Interviewer: The starting design is a nanobody against TsaE, a tRNA threonylcarbamoyladenosine biosynthesis protein from an Omnitrophica bacterium.

Target: MPGVTRTSKSEEETMGLAARFARHLKKGDIVALKGELGAGKTVFVKGAASALGIDPDSVNSPTFVIMNHYPGKTALYHFDLYRLEKPQEISSVNFDEYFYGDGICFIEWPERLGGLLPENHWLVELRHKSEDQRDLCISYPSNPRQKFSL

Nanobody: QVQLQESGGGLVQAGGSLRLSCAASGGTFSIRIMGWFRQAPGKEREFVAASHNRYGLTYYADSVRGRFTISRDNAKNTVYLEMNSLKPEDTAVYYCAARTRRRSNFLSAESYDFWGQGTQVTVSS

The two are predicted to dock like this:
């Protein structure tokens, strides 16, 4: 199986794994986050943000505003596309400014993007395993042999 | 109301080690992040390391990553900075800082509400 899989037993552990993953991120990177509602996608973003110098308590789900911007040495753009269902709604947002810019993008519900999601992206899949347990699978689909460690 | 007191500074040879301590008192329940900054003569105060009190998450400036370790003893309301493989460029006054307010960035000094008086670290070659 390409990528790295880990089991997380708590929100704290999910944040720790996300922070260790985020040390591999470079400006311009895109992280697509897949998982059902409540699978821990925003918790993952909180942990990753801390590795970029962003207080995890300041990170909230941008479901209603589509995107939150966290300025810094490397900007973090946190998208939640859950509410963008119609093609016209997707096309009305200028994603290219962010996806091809110098920040790091974290995208919840990337399925809504279709062909707008750049080919070169990290994929994080969070799957519910039990009440407090999640499986995290992290990969780079365009280069499945991309090396990184958690 | 929060008061911070540093200790553990001193003179050490290059390659040596020191451990700094920062004890917090007063209003400590409200502290969200504790960290260390340093200021060399003629330079601005710069970020060194921080520890988030709730999540156990730590962050380090690139210049110290792998050499310095921040840790926290919640029972004593104390944060530590273990400094290894010290270099002359680490010479500075080291300040403990605490943050009680929610802000997004924790790397800038102005985001911290409370400061210690500083402790001198001098690394000789």
């Amino acid at each position: 199986m390409p990528g790295v899989t880990r089991t997380s037993k708590s929100e704290e552990e999910t944040m720790g794994l996300a922070a260790r993953f985020a040390r591999h991120l470079k400006k311009g990177d895109i992280v697509a986050l897949k998982g059902e509602l409540g699978a821990g996608k925003t918790v993952f973003v909180k942990g990753a943000a801390s590795a970029l110098g962003i207080d995890p308590d300041s990170v909230n789900s941008p479901t209603f505003v589509i995107m939150n911007h966290y300025p810094g040495k490397t900007a973090l753009y946190h998208f939640d596309l859950y509410r963008l269902e119609k093609p016209q709604e997707i096309s009305s947002v200028n994603f290219d400014e962010y996806f091809y810019g110098d920040g790091i993008c974290f995208i919840e519900w990337p399925e809504r993007l279709g062909g707008l999601l750049p080919e070169n992206h990290w994929l994080v899949e969070l799957r519910h395993k039990s009440e407090d347990q999640r499986d995290l699978c992290i990969s780079y689909p365009s280069n499945p042999r991309q090396k990184f460690s958690l | 109301q929060v008061q911070l007191q540093e200790s553990g500074g001193g003179l050490v040879q290059a390659g040596g080690s020191l451990r700094l301590s920062c004890a917090a008192s007063g209003g400590t329940f409200s502290i969200r992040i504790m960290g260390w900054f340093r200021q060399a003569p003629g330079k601005e105060r710069e970020f060194v390391a921080a520890s988030h009190n709730r999540y156990g998450l730590t962050y380090y400036a690139d210049s110290v990553r792998g050499r310095f370790t921040i840790s926290r003893d919640n029972a004593k309301n104390t944060v530590y900075l273990e400094m290894n493989s010290l270099k002359p460029e680490d010479t500075a006054v080291y300040y403990c800082a605490a943050r009680t307010r929610r802000r997004s960035n924790f790397l800038s000094a102005e985001s911290y509400d409370f400061w210690g008086q500083g402790t001198q670290v001098t690394v000789s070659s």

Numbering each chain sequentially, how does it sit?

Designer: CDR3 runs along the target's Gly53–Asp55 loop, making backbone hydrogen bonds. CDR2 covers nearby helical residues, including target Met15, Ala51 and Pro56, while Arg32 in CDR1 pairs with target Asp57. The structures are computed, and every verdict on binding comes from a prediction rather than a measurement.

Interviewer: What does R99M do? This CDR3 arginine forms a salt bridge with target Asp55.

Designer: Predicted affinity rises, and the mutant becomes the running best. Methionine rests against the same aspartate, suggesting that packing can replace a charge pair here.

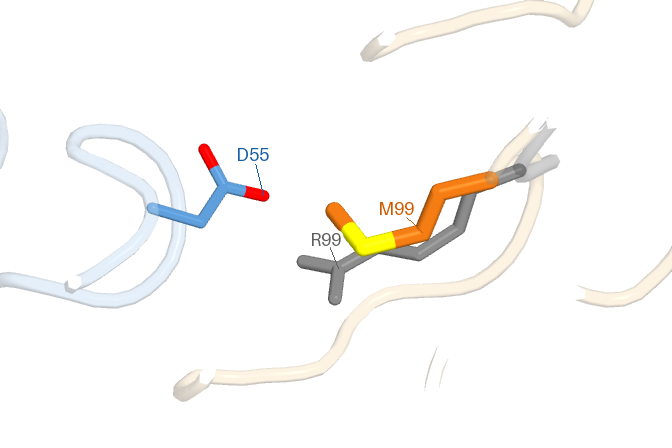
R99M beside target Asp55, with the old side chain gray, the new one orange and the target blue. Here and below, any dashes link polar atoms that lie close in one sampled model; the discussion ignores those that don't recur across predictions.

Interviewer: And R102K in CDR3? In the running best, Arg102 has no consistent target contact.

Designer: Expected affinity is about the same, so arginine stays. Lysine keeps the positive charge and only grazes target Asp57.

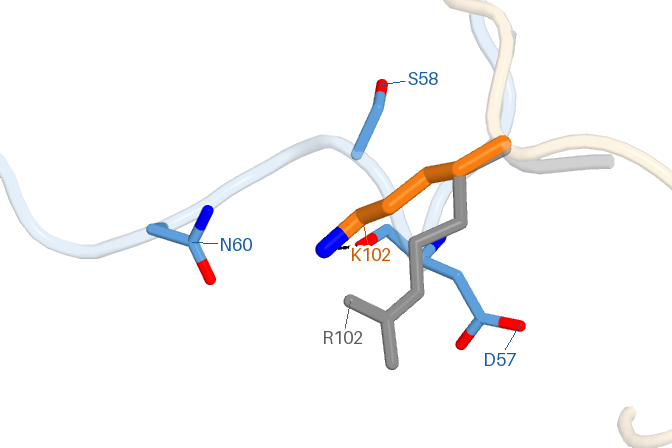
R102K with target Asp57, Ser58 and Asn60.

Interviewer: In CDR2, Arg54 now has a salt bridge to target Asp57. What about R54Y?

Designer: The mutant is far less likely to bind, by the model, and is dropped. It has no reliable placement on the target, so blaming the lost charge is only an inference.

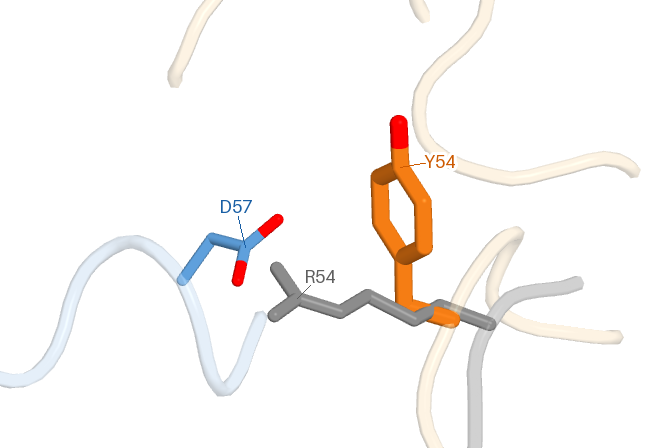
R54Y with target Asp57.

Interviewer: L107V shortens a CDR3 leucine lying against target Gly53. What follows?

Designer: Predicted affinity falls sharply, so leucine remains. The model cannot place this mutant with confidence. Valine may lack the reach to cover a glycine, which offers no side chain to meet it.

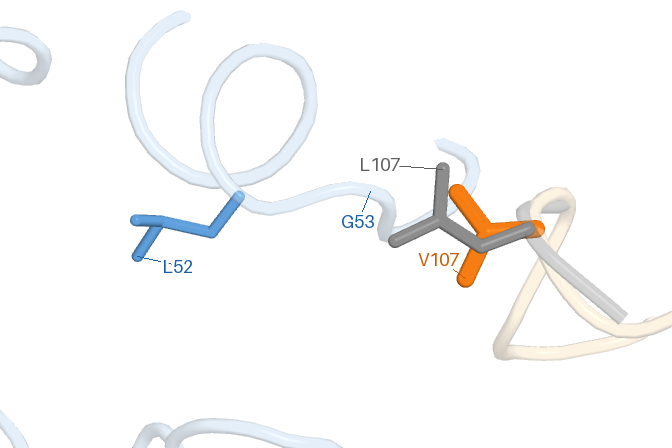
L107V with target Leu52 and Gly53.

Interviewer: How about N105T, where the CDR3 asparagine just brushes target Gly53?

Designer: This is expected to be a much stronger binder, and it becomes the running best. Threonine hydrogen-bonds to the Gly53 backbone, and binder Arg103 gains a backbone hydrogen bond to target Asp55. Binder Ile33 and His52 lose contacts with that aspartate, and binder Arg54 loses its salt bridge. Better anchoring of CDR3 probably outweighs those losses.

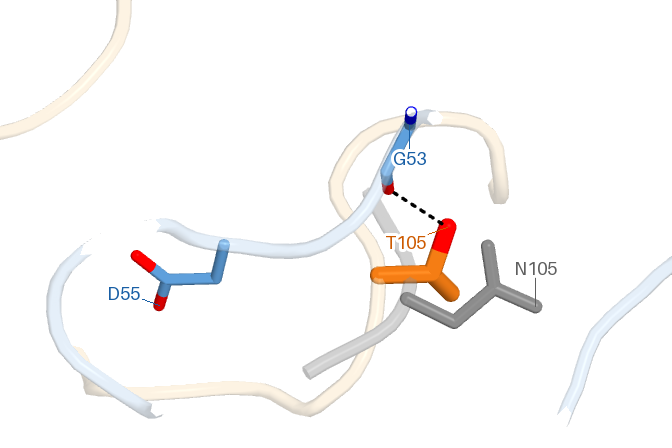
N105T with target Gly53 and Asp55.

Interviewer: Next door, binder Phe106 packs against target Ser50, Gly53 and Ile54, with a backbone hydrogen bond to Gly53. What does F106S do?

Designer: It is expected to reduce affinity greatly and is discarded. Serine only skims target Gly53 and Asp55, the backbone bond disappears, and surrounding contacts rearrange. The ring seems to supply packing that a small polar group cannot.

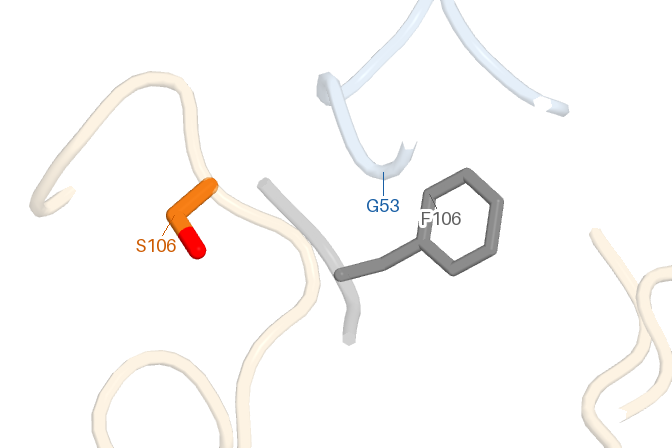
F106S with target Gly53, the old binder superimposed on the new pose.

Interviewer: T105H replaces the threonine bonded to the backbone of target Gly53. How does that mutant compare?

Designer: It is expected to be a weaker binder, so threonine stays. Histidine touches target Ile54 and Gly72 and bonds to the backbone of target Pro71, while binder Arg103 loses its bond to target Asp55. Threonine apparently fits this loop better than either histidine or asparagine.

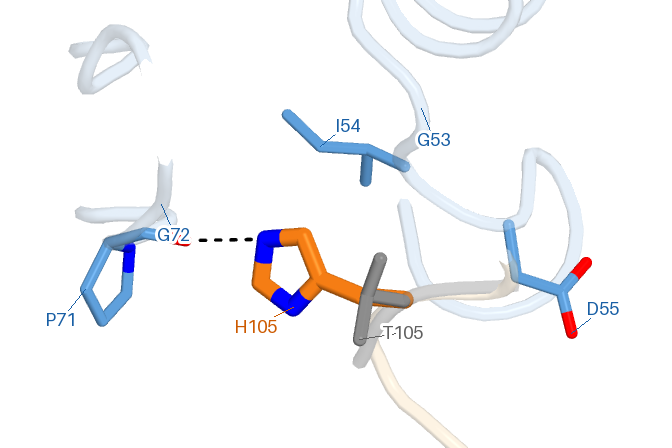
T105H with target Gly53, Ile54, Asp55, Pro71 and Gly72.

Interviewer: R101E reverses a CDR3 charge in marginal contact with target Asp55. Does it matter?

Designer: Predicted affinity hardly moves, and the running best stands. Glutamate's contact is just as faint, so this side chain is probably too peripheral for its charge to count.

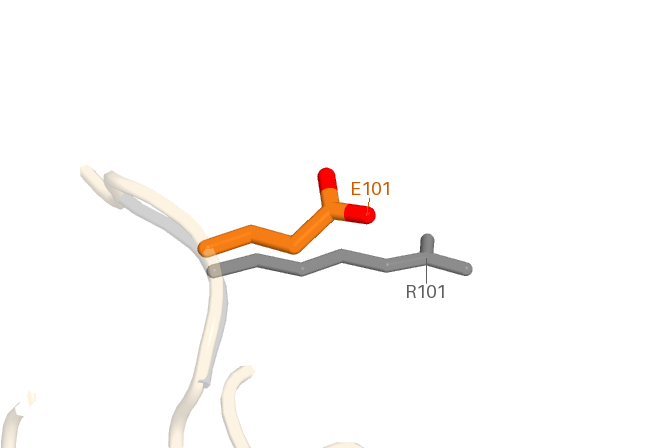
R101E, with no target residue close enough to draw.

Interviewer: And S104T? This CDR3 serine pairs backbone to backbone with target Asp55.

Designer: The mutant is about as likely to bind, by the model, and is not kept. Threonine preserves the bond and adds contact with target Tyr70. The main chain, common to both residues, likely does the work.

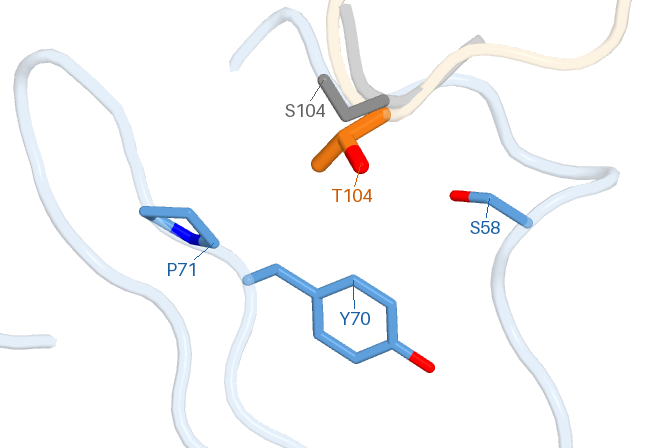
S104T with target Ser58, Tyr70 and Pro71.

Interviewer: Arg32 in CDR1 now forms salt bridges with both target Asp55 and Asp57. What happens with R32I?

Designer: Predicted affinity falls steeply, and arginine is retained. No dependable pose emerges, but isoleucine cannot pair with either carboxylate, a plausible cause.

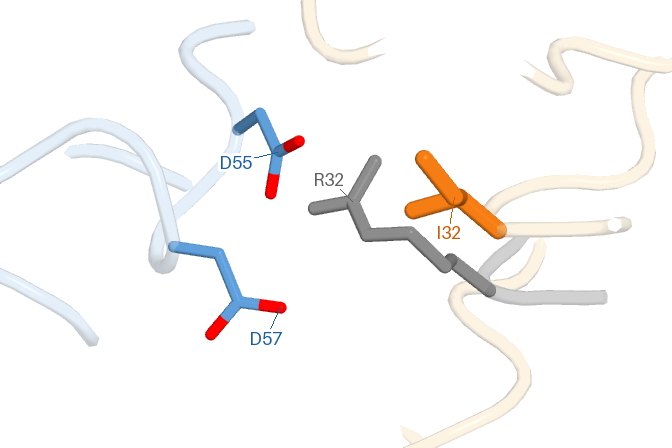
R32I with target Asp55 and Asp57.

Interviewer: What about R102K on the present running best? Binder Arg102 now lies against target Asp57 and hydrogen-bonds to its backbone.

Designer: Here the mutation is expected to enhance affinity, and it is carried forward. Lysine keeps the packing without the hydrogen bond, so the contacts don't explain the gain. The same mutation was neutral before N105T, showing how a prediction can depend on the surrounding sequence.

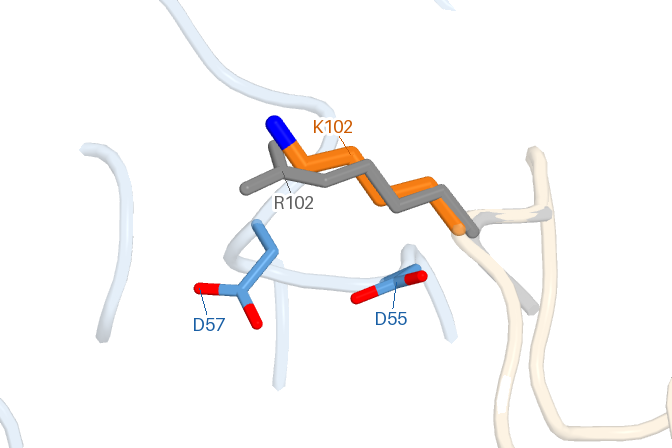
R102K with target Asp55 and Asp57.

Interviewer: S108T alters a CDR3 serine with no stable target contact. Any effect?

Designer: Expected affinity is essentially unchanged, so serine stays. Threonine finds no partner on the target either.

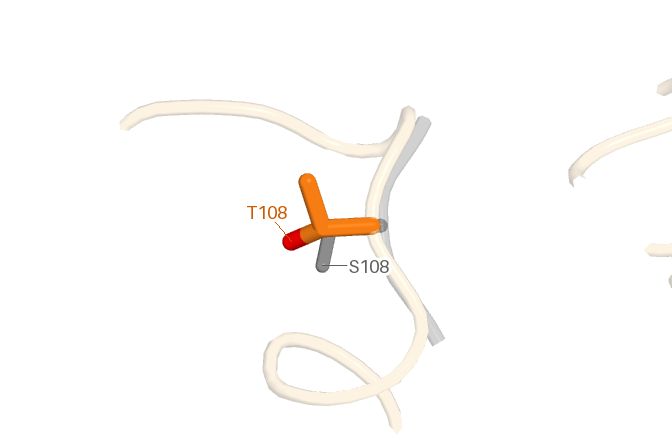
S108T, with no target residue within drawing range.

Interviewer: And S111N, at another CDR3 serine without a regular target partner?

Designer: Predicted affinity holds level, and the mutation is left out. Asparagine also stays off the target. Elsewhere, binder His52 gains a hydrogen bond to target Asp57, while binder Met99 loses its packing against target Asp55.

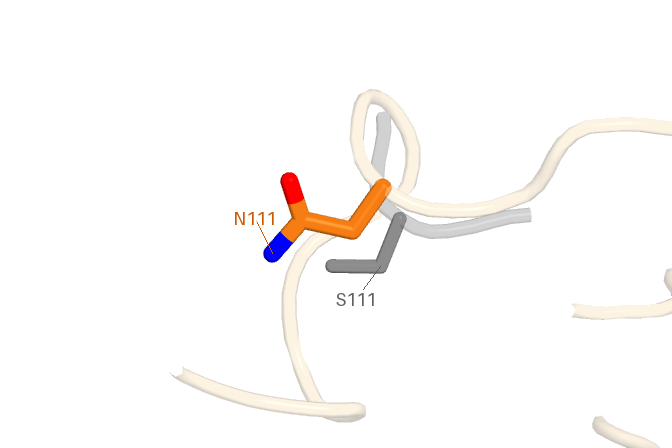
S111N, with no target residue near enough to show.

Interviewer: In CDR2, Tyr59 leans on target Ala51. How does Y59T fare?

Designer: By the model, this mutant is less likely to bind, so tyrosine remains. Threonine hydrogen-bonds to the backbone of target Ser50 instead. Binder Arg54 regains its salt bridge, but binder Arg103 loses its bond to target Asp55. The new polar contacts apparently cannot make up for the ring's fit.

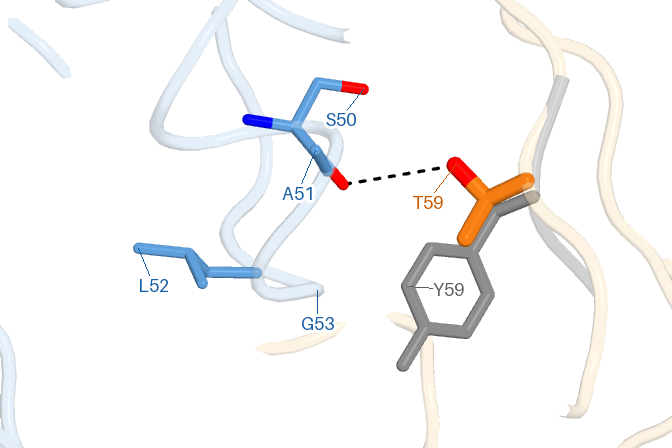
Y59T with target Ser50, Ala51, Leu52 and Gly53.

Interviewer: F106V puts valine where the CDR3 ring covers target Ser50, Gly53 and Ile54. What is the prediction?

Designer: It is expected to be a far weaker binder and is set aside. Valine keeps the backbone bond to Gly53 and touches target Asp55, but the ring's packing is gone, and CDR2 loses contacts with target Met15 and Ala51. Taken with serine, this suggests that the position needs a broad side chain, and that hydrophobicity alone is insufficient.

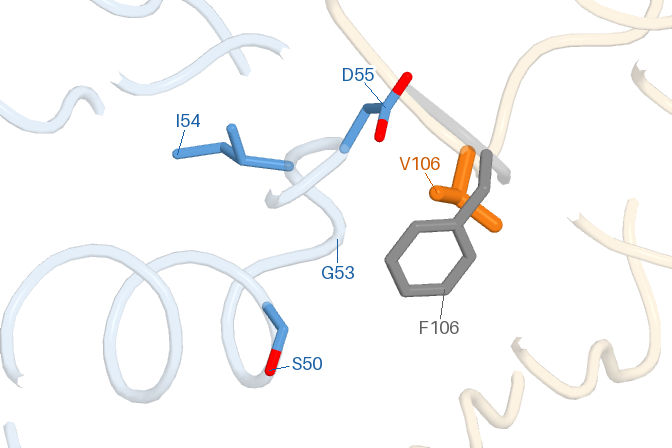
F106V with target Ser50, Gly53, Ile54 and Asp55.

Interviewer: The binder's Asn53, in CDR2, has no persistent target contact. What does N53L do?

Designer: Predicted affinity rises, making this mutant the running best. Leucine makes no lasting contact either. Binder His52 gains packing and a hydrogen bond with target Asp57, and binder Leu57 reaches target Pro56, while binder Tyr55 lets go of both. The benefit may be indirect, through a change in how CDR2 sits.

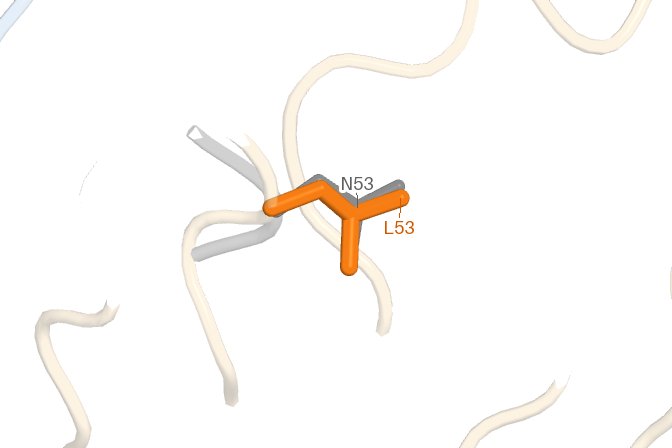
N53L, with no target residue close enough to appear.

Interviewer: And Y59R, replacing the CDR2 tyrosine that still rests on target Ala51?

Designer: That mutation is expected to reduce affinity substantially, so it is dropped. Arginine touches Ala51 and hydrogen-bonds to its backbone. However, the binder's framework Arg72 loses a salt bridge to target Glu12, and binder His52 and Phe106 lose some packing. As with threonine, replacing the ring may shift the wider interface unfavorably.

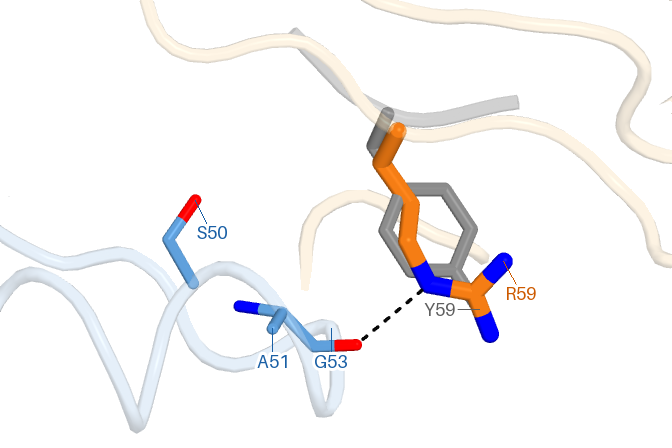
Y59R with target Ser50, Ala51 and Gly53.

Interviewer: Which design is best overall?

Designer: The one carrying N53L, R99M, R102K and N105T. It is expected to be a much stronger binder than the starting design, and its interface is modelled with confidence.

Final sequence: QVQLQESGGGLVQAGGSLRLSCAASGGTFSIRIMGWFRQAPGKEREFVAASHLRYGLTYYADSVRGRFTISRDNAKNTVYLEMNSLKPEDTAVYYCAAMTRKRSTFLSAESYDFWGQGTQVTVSS

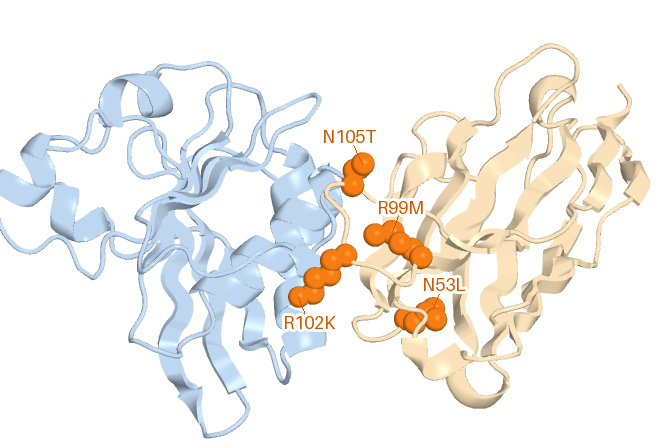
The final complex, with the target pale blue, the binder pale orange and the side chains that differ from the start as orange spheres.

Interviewer: So what does this target want from a binder?

Designer: The predictions favor a CDR3 that follows the target's Gly53–Asp55 loop closely. That means backbone hydrogen bonds from binder residues 103, 104 and 106, a threonine at 105 bonding to target Gly53, a broad aromatic ring at 106 and leucine's reach at 107.

Facing target Asp55 and Asp57, they favor a positively charged arginine at binder position 32, and arginine over tyrosine at 54, though that comparison precedes N105T. Arginine is not preferred everywhere: methionine does better at binder position 99, as does lysine at 102 once Thr105 is present. In CDR2, they favor tyrosine at 59 against target Ala51, and leucine at 53 away from direct contact.

The changes to avoid, by the model, are shrinking binder Phe106 or Leu107, removing the charge of Arg32, putting histidine at 105, and trading the ring of Tyr59 for a hydrogen bond.